The target was a transcription factor domain-containing protein from Penicillium digitatum, possibly just one domain of it. Its site was a largely helical surface rich in aromatic side chains.

Target sequence: MIVSIVSAMMRYCVMAQLHLAESEPQVPNPTFSLEIQTRRRVFWSAYALDRFISWIYHIPNNIIDEHISVEVIHFSITQH

Starting antibody Fv: VH: QVQLQQSGAELVKPGASVKLSCKASGYTSPLSFMNWVRQRPEQGLEWIGWIYPRLGVTQYNEKFKGKATLTTDTSSSTAYMQLSRLTSEDSAVYFCARNDLLLRNWYWGQGTLVTVSA VL: DIVMTQSPATLSVTPGDRVSLSCRASQSIRFDLHWYQQKSHESPRLLIKYATILVSGIPSRFSGSGSGSDFTLSINSVEPEDVGVYYCQNEYSPTLTFGAGTKLELK

Backbone model:
Amino acid sequence: MIVSIVSAMMRYCVMAQLHLAESEPQVPNPTFSLEIQTRRRVFWSAYALDRFISWIYHIPNNIIDEHISVEVIHFSITQH
Amino acid sequence: QVQLQQSGAELVKPGASVKLSCKASGYTSPLSFMNWVRQRPEQGLEWIGWIYPRLGVTQYNEKFKGKATLTTDTSSSTAYMQLSRLTSEDSAVYFCARNDLLLRNWYWGQGTLVTVSA
Amino acid sequence: DIVMTQSPATLSVTPGDRVSLSCRASQSIRFDLHWYQQKSHESPRLLIKYATILVSGIPSRFSGSGSGSDFTLSINSVEPEDVGVYYCQNEYSPTLTFGAGTKLELK
């Protein structure tokens, strides 16, 4: 069940092209674009779940790194 | 980069429990885990377990099941390890250590000394 | 659990020596192996990650090799500051394991 859900989430991200930098709107400052930051957070959250499940169950990843060009997003540990 | 600050030394009696803390700061990927490691005097490193803060999921070394309990408080960015039913064999330095499977790094706290003495 | 076996347990060296420390896993762990140095009263310090990648800030005399189940940490010219205990660590399995360590000491 969880493996199937995570696989579906990754497939939806790929269909929406969230893994591709070239699919992002061209803007002067992507860091302040709510759309771009939301896209990146959705993709990397799905990616993290996929990699976690793959690590736990020793199964192949649903996406290979060579197909990803979107910039990695860093999550703050500390709230201020 | 990640900084880990652990709570201070503990002196406790046999049979008691202690709760150690590890406060994290900095930035990580969404695939990052808080680990705890024991080192008894003149001994090697023993992995106790990790917690995945995003999901609250834990993995324990079988040796420490029933001894150690890992939790997090995401609002304070703090991980905790409770050690129960302490004996002199639990006297050790306890490290927290954070790994990141996407950024491919490990960061270590300074260690907390726990001394169990009658 | 994946057992990590380090040899030798203790290695006595003279400054300038080239040394090799062995780490063997009880099953293949691909490249998911890390090397640490621990000096007295300190936290472990990551030296080599994923078997062969030298961590930034670590002296280039340290290198790592191997894959699968057989791994080596090499120091091409030991310095007195290298005294300490060296650990290997498996990260292939979600149940992480350390080797027992190799103590490096000066003659």

Binder residues carry H: (heavy chain) or L: (light chain), target residues have no prefix, and numbering is sequential along each chain. All structures and binding changes were predicted by computation, not measured in a laboratory.

In the starting model, CDR-H1 and CDR-H2 gathered around Phe52 and Trp55, CDR-L3 met Trp55, Ile56 and His58, and CDR-H3 reached Tyr47, Trp55 and His74. CDR-H1 and nearby framework also lay along His74 to Ile77. This design was the first reference, the running best from which each mutant was made.

The first mutant, H:p.Arg98Lys with L:p.Leu96Trp, was predicted to impair binding severely. H:Arg98 in CDR-H3 had only grazed Ile77, as had L:Leu96 in CDR-L3 with Trp55. The mutant could not be placed reliably. A bulky tryptophan may have crowded the loops, or lysine may have supported them less well.

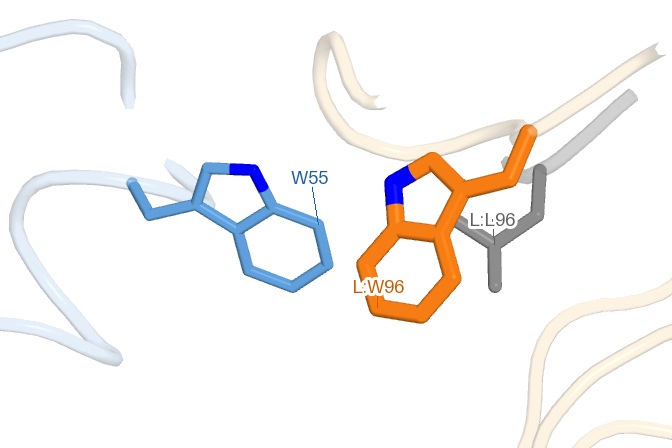
L:p.Leu96Trp beside Trp55, with the old side chain gray, the new one orange and the target blue. Throughout, dashed lines are the polar contacts of just the one model drawn; the text counts only contacts that most of the models share.

Combining H:p.Arg98Ala, H:p.Leu102Ile and L:p.Pro94Ser had a strongly negative predicted effect. In the reference, H:Leu102 of CDR-H3 rested on Tyr47, and L:Pro94 of CDR-L3 on Trp55 and Ile56. No dependable complex emerged. Both mutants so far had removed H:Arg98, suggesting a structural role, although neither isolated it.

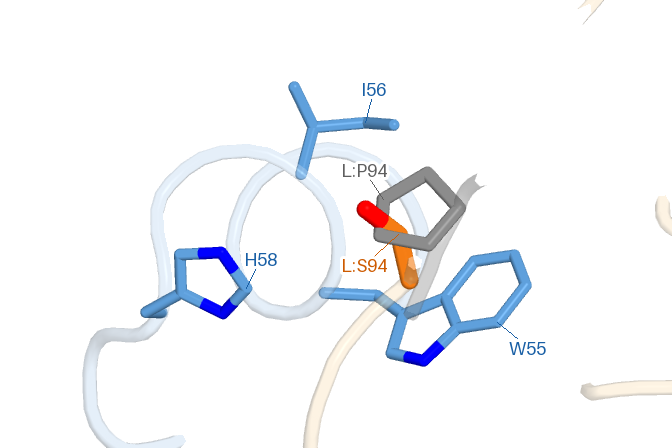
L:p.Pro94Ser with Trp55, Ile56 and His58.

With H:p.Phe33Asp alone, predicted affinity fell sharply. This CDR-H1 ring had lain against Phe52 and Trp55, and its replacement left the binding mode uncertain. Aspartate probably removed aromatic packing while bringing a charge into a place where shedding water is costly.

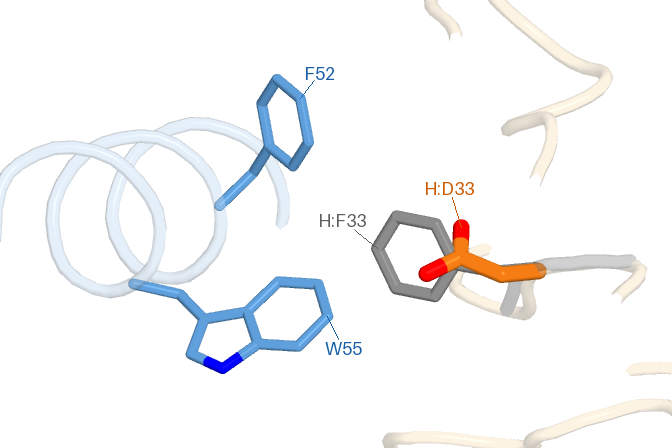
H:p.Phe33Asp laid onto the reference pose, with Phe52 and Trp55.

Together, H:p.Leu31Glu, H:p.Phe33Tyr and H:p.Arg54Met left predicted affinity about level, and the reference stood. In CDR-H1, H:Glu31 kept leucine's contact with Ala48 but lost Arg51 and Phe52, while H:Tyr33 kept only Trp55. In CDR-H2, H:Met54 traded a hydrogen bond to Ser45 for packing against Leu49. Gains elsewhere, including H:Leu101 on Phe52, may have offset the losses. Unlike aspartate, tyrosine preserved a ring at position 33.

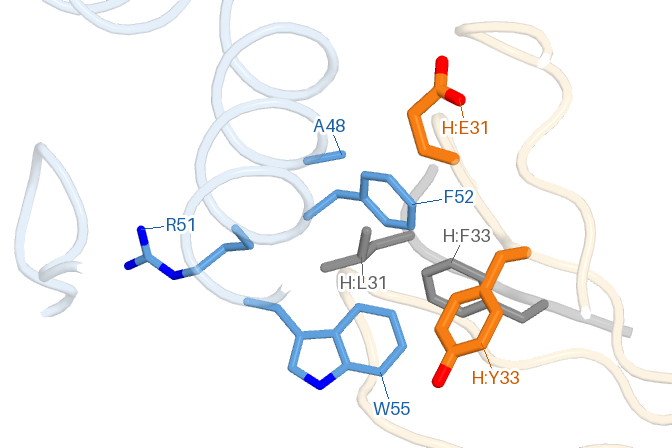
H:p.Leu31Glu and H:p.Phe33Tyr with Ala48, Arg51, Phe52 and Trp55.

The pair H:p.Arg104Leu and L:p.Glu91Ser was expected to hurt badly. H:Arg104 in CDR-H3 had no stable target contact, and L:Glu91 in CDR-L3 hydrogen-bonded to Trp55 through its backbone, which serine could also supply. These contacts did not explain why the mutant lacked a credible pose.

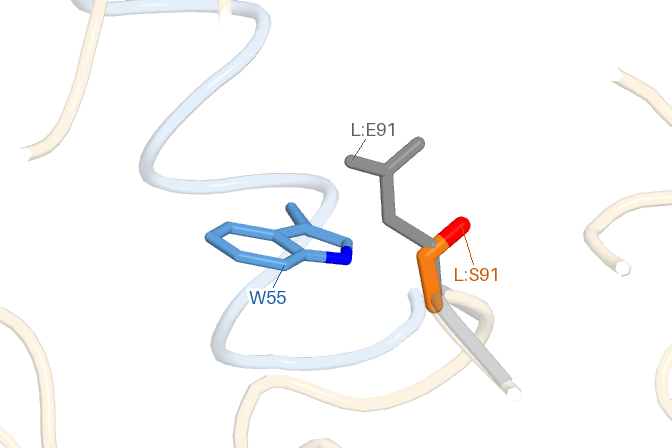
L:p.Glu91Ser laid onto the reference pose, with Trp55.

The neighbouring edits H:p.Leu102Ile and H:p.Leu103Phe were predicted to improve binding, and both entered the reference. Within CDR-H3, H:Ile102 stayed against Tyr47, while H:Phe103 kept leucine's contact with His74 and added Val72. The broader ring plausibly covered more nonpolar surface, but the two contributions were not separated.

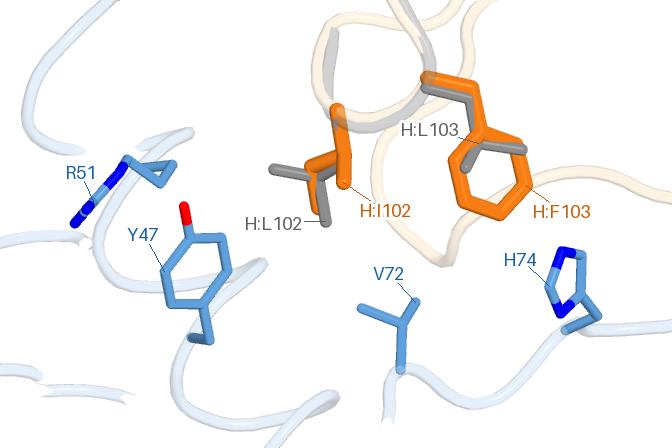
H:p.Leu102Ile and H:p.Leu103Phe with Tyr47, Arg51, Val72 and His74.

For H:p.Leu31Asn with H:p.Phe103Glu, the predicted effect was roughly neutral, and the mutant was not kept. H:Asn31 retained only Ala48 among leucine's partners, and H:Glu103 merely brushed Val72 and His74. Several contacts with Ile77 disappeared, while H:Arg54 gained a hydrogen bond to the Ser45 backbone and H:Leu101 reached Ala48. Closer engagement of the helix may have compensated, making the ring at position 103 dispensable.

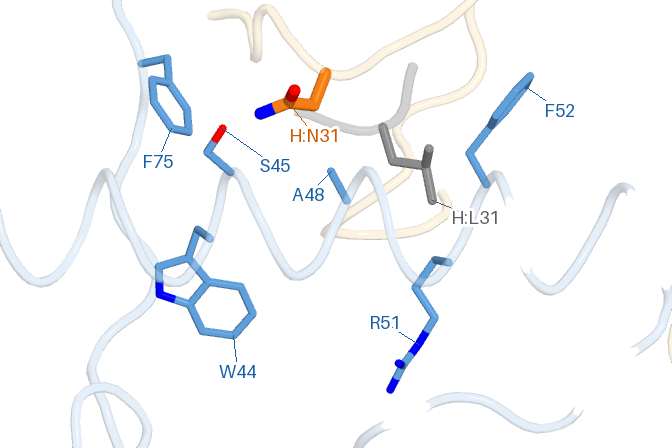
H:p.Leu31Asn with Trp44, Ser45, Ala48, Arg51, Phe52 and Phe75.

A mutant carrying H:p.Thr28Leu and H:p.Ile102Val was expected to reduce affinity greatly. H:Thr28 in CDR-H1 had touched Ile77 and shared a backbone hydrogen bond with Phe75, while H:Ile102 had met Tyr47. No trustworthy arrangement was found. Leucine might have disturbed the backbone pairing, since threonine favors extended conformations, or the shorter valine might have fallen short of Tyr47.

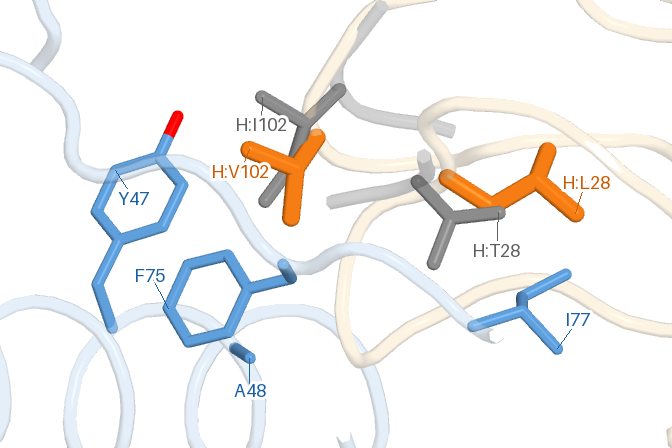
H:p.Thr28Leu and H:p.Ile102Val with Tyr47, Ala48, Phe75 and Ile77.

After H:p.Tyr27Leu and H:p.Pro30Ile, both in CDR-H1, predicted affinity fell steeply. H:Tyr27 had leaned on His74 and Ser76, and H:Pro30 had nestled among Trp44, Ala48 and Phe75. The new contacts could not be assigned. Both replacements were hydrophobic, so lost shape or loop rigidity was a plausible cause.

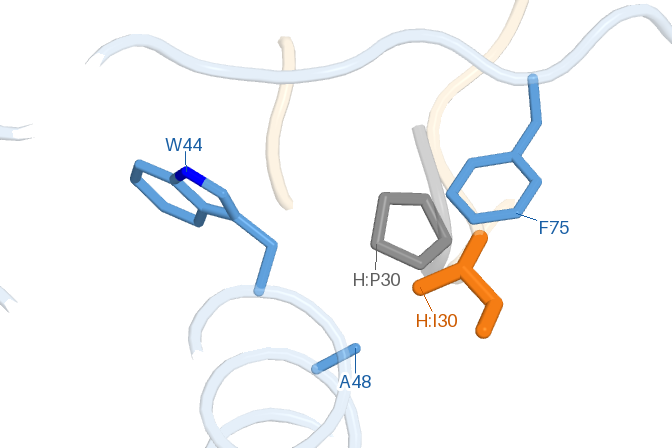
H:p.Pro30Ile with Trp44, Ala48 and Phe75.

Introducing H:p.Pro30Arg and H:p.Leu55Arg was predicted to impair binding heavily. The proline had occupied that same nonpolar patch, and H:Leu55 in CDR-H2 had covered Leu49 and Phe52. The Fv found no convincing position, perhaps because one or both patches could not accommodate a long, charged side chain.

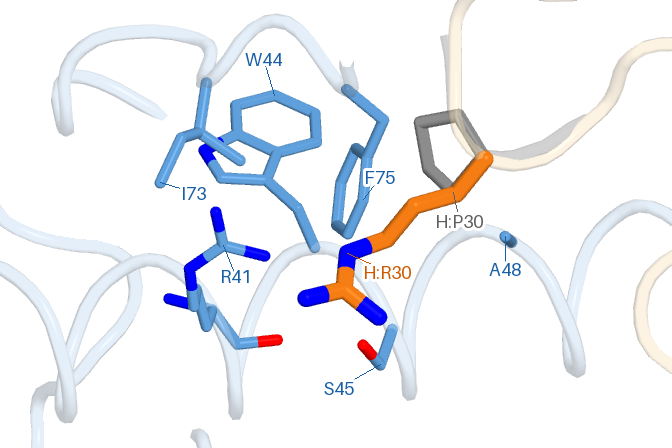
H:p.Pro30Arg laid onto the reference pose, with target residues including Trp44, Ala48 and Phe75.

The predicted effect of H:p.Pro30Ser, H:p.Tyr52Phe and H:p.Arg54Pro was strongly negative. H:Ser30 held Phe75 but lost Trp44 and Ala48. In CDR-H2, H:Phe52 still met the target's Phe52, whereas H:Pro54 gave up the hydrogen bond to Ser45. The Fv shifted and shed framework contacts with Ile77. Removing one proline and introducing another may have reshaped both loops.

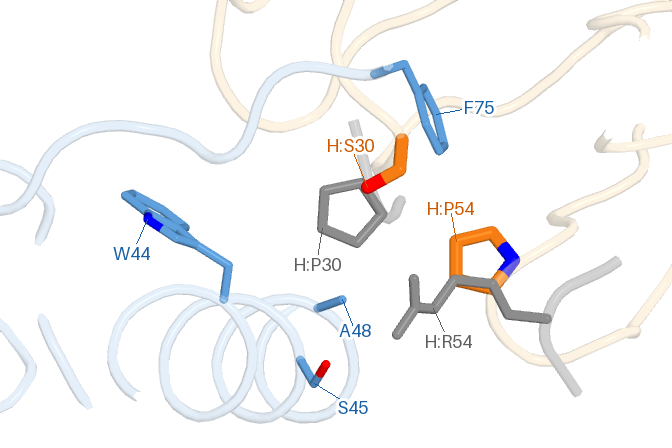
H:p.Pro30Ser and H:p.Arg54Pro with Trp44, Ser45, Ala48 and Phe75.

A mutant combining H:p.Leu31Asn, H:p.Phe103Asn and L:p.Pro94Gln was expected to enhance affinity and became the reference. H:Asn31 again kept only Ala48, and H:Asn103 let go of Val72 and His74. Where proline had rested on Trp55 and Ile56, L:Gln94 lay against Ile56 and hydrogen-bonded to its backbone.

The Fv moved, losing contacts with Ile77, while H:Arg54 gained the Ser45 backbone and Leu49, and H:Leu101 gained Ala48. Similar changes had accompanied the earlier, neutral H:Asn31 mutant. Glutamine, which can donate hydrogen bonds as proline cannot, was therefore an attractive explanation, but position 103 also differed.

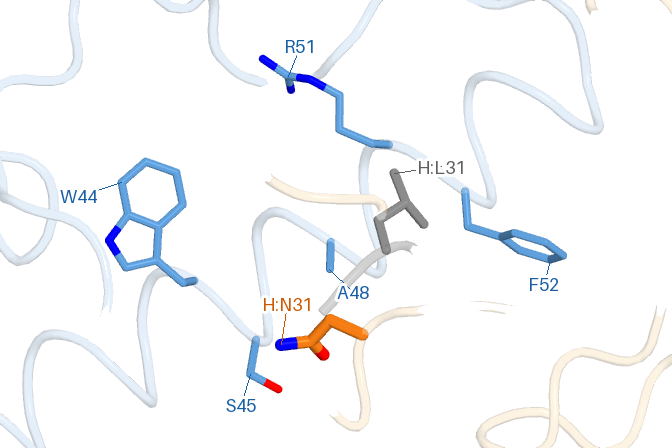
H:p.Leu31Asn with Trp44, Ser45, Ala48, Arg51 and Phe52.

On its own, H:p.Ser29Tyr was expected to hurt greatly. Neither residue at this CDR-H1 position made lasting contact with the target. However, H:Arg54 lost its hydrogen bonds to Ser45 and its packing against Leu49, while H:Asn31 picked up Ser45 and H:Tyr52 reached Leu49. The large ring probably acted indirectly by rearranging neighbouring loops.

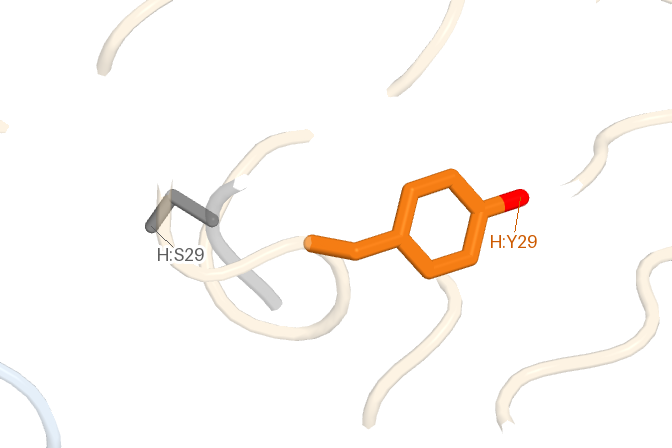
H:p.Ser29Tyr, with no target residue near enough to draw.

With H:p.Tyr27Phe, H:p.Tyr52Ser and L:p.Ser93Leu, predicted affinity fell a long way. H:Tyr27 had by then settled on Phe75, H:Tyr52 lay against the target's Phe52, and L:Ser93 in CDR-L3 skimmed Trp55. The mutant's placement was unresolved. Losing the CDR-H2 ring could have opened the aromatic cluster, although either other edit might have contributed.

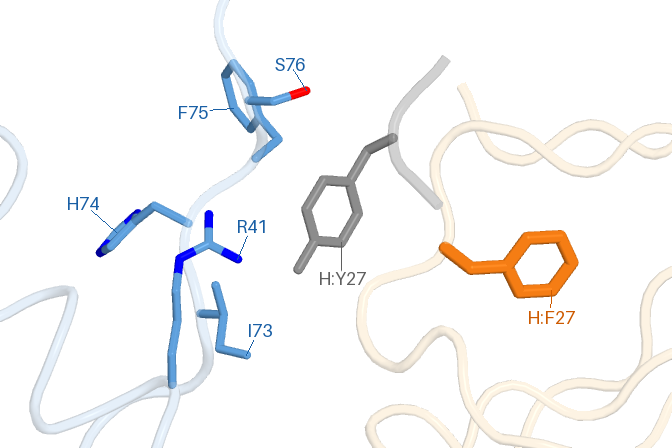
H:p.Tyr27Phe laid onto the reference pose, with Arg41 and Ile73 to Ser76.

The single edit H:p.Pro30Leu was predicted to improve binding and was kept. In this reference, the CDR-H1 proline no longer touched the target consistently, and neither did leucine, so contacts did not explain the gain. Earlier replacements here had come with other edits, while proline still sat among Trp44, Ala48 and Phe75. The changed setting may have freed the position.

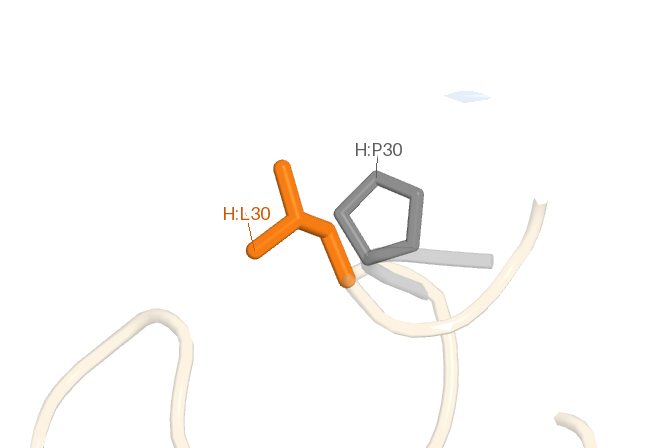
H:p.Pro30Leu, with no target residue within drawing distance.

That mutant was the best design overall, with a confidently modelled interface and predicted binding far better than at the start. Relative to the starting Fv, it carried H:p.Pro30Leu, H:p.Leu31Asn, H:p.Leu102Ile, H:p.Leu103Asn and L:p.Pro94Gln.

Final sequence: VH: QVQLQQSGAELVKPGASVKLSCKASGYTSLNSFMNWVRQRPEQGLEWIGWIYPRLGVTQYNEKFKGKATLTTDTSSSTAYMQLSRLTSEDSAVYFCARNDLINRNWYWGQGTLVTVSA VL: DIVMTQSPATLSVTPGDRVSLSCRASQSIRFDLHWYQQKSHESPRLLIKYATILVSGIPSRFSGSGSGSDFTLSINSVEPEDVGVYYCQNEYSQTLTFGAGTKLELK

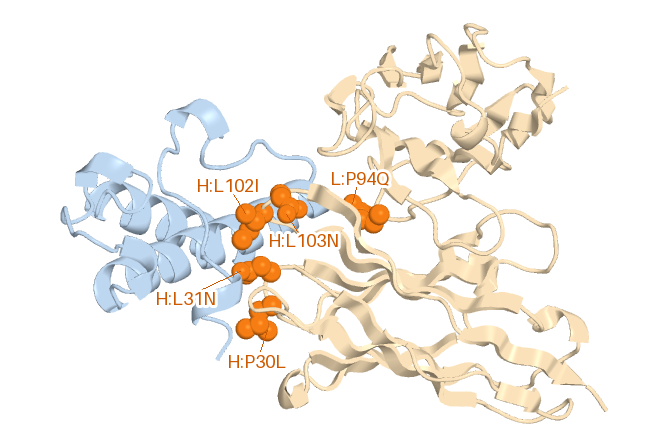
The final complex, with the target pale blue, the binder pale orange and side chains that differ from the start as orange spheres.

The predictions favored an aromatic and aliphatic enclosure for the target's Phe52, Trp55 and Ile56. Rings at H:Phe33, H:Trp50 and H:Tyr52 were supported by H:Leu55, H:Val57, H:Leu101 and L:Leu96, although most were never tested individually. Along the helix, H:Ile102 supplied nonpolar packing against Trp44, and a compact H:Asn31 sufficed beside Ala48.

Around that core, the predictions favored hydrogen-bonding side chains: H:Tyr27 to Arg41, H:Arg54 to Ser45 and L:Gln94 to the Ile56 backbone. The backbones of L:Glu91 and L:Tyr92 bonded to Trp55 and His58, respectively, whereas contacts with His74 and Ile77 appeared expendable.

The clearest things to avoid were aspartate in place of H:Phe33 and tyrosine in place of H:Ser29. Less certainly, because the edits came in groups, the predictions favored keeping H:Arg98, retaining a ring at H:Tyr52 and leaving H:Leu55 nonpolar.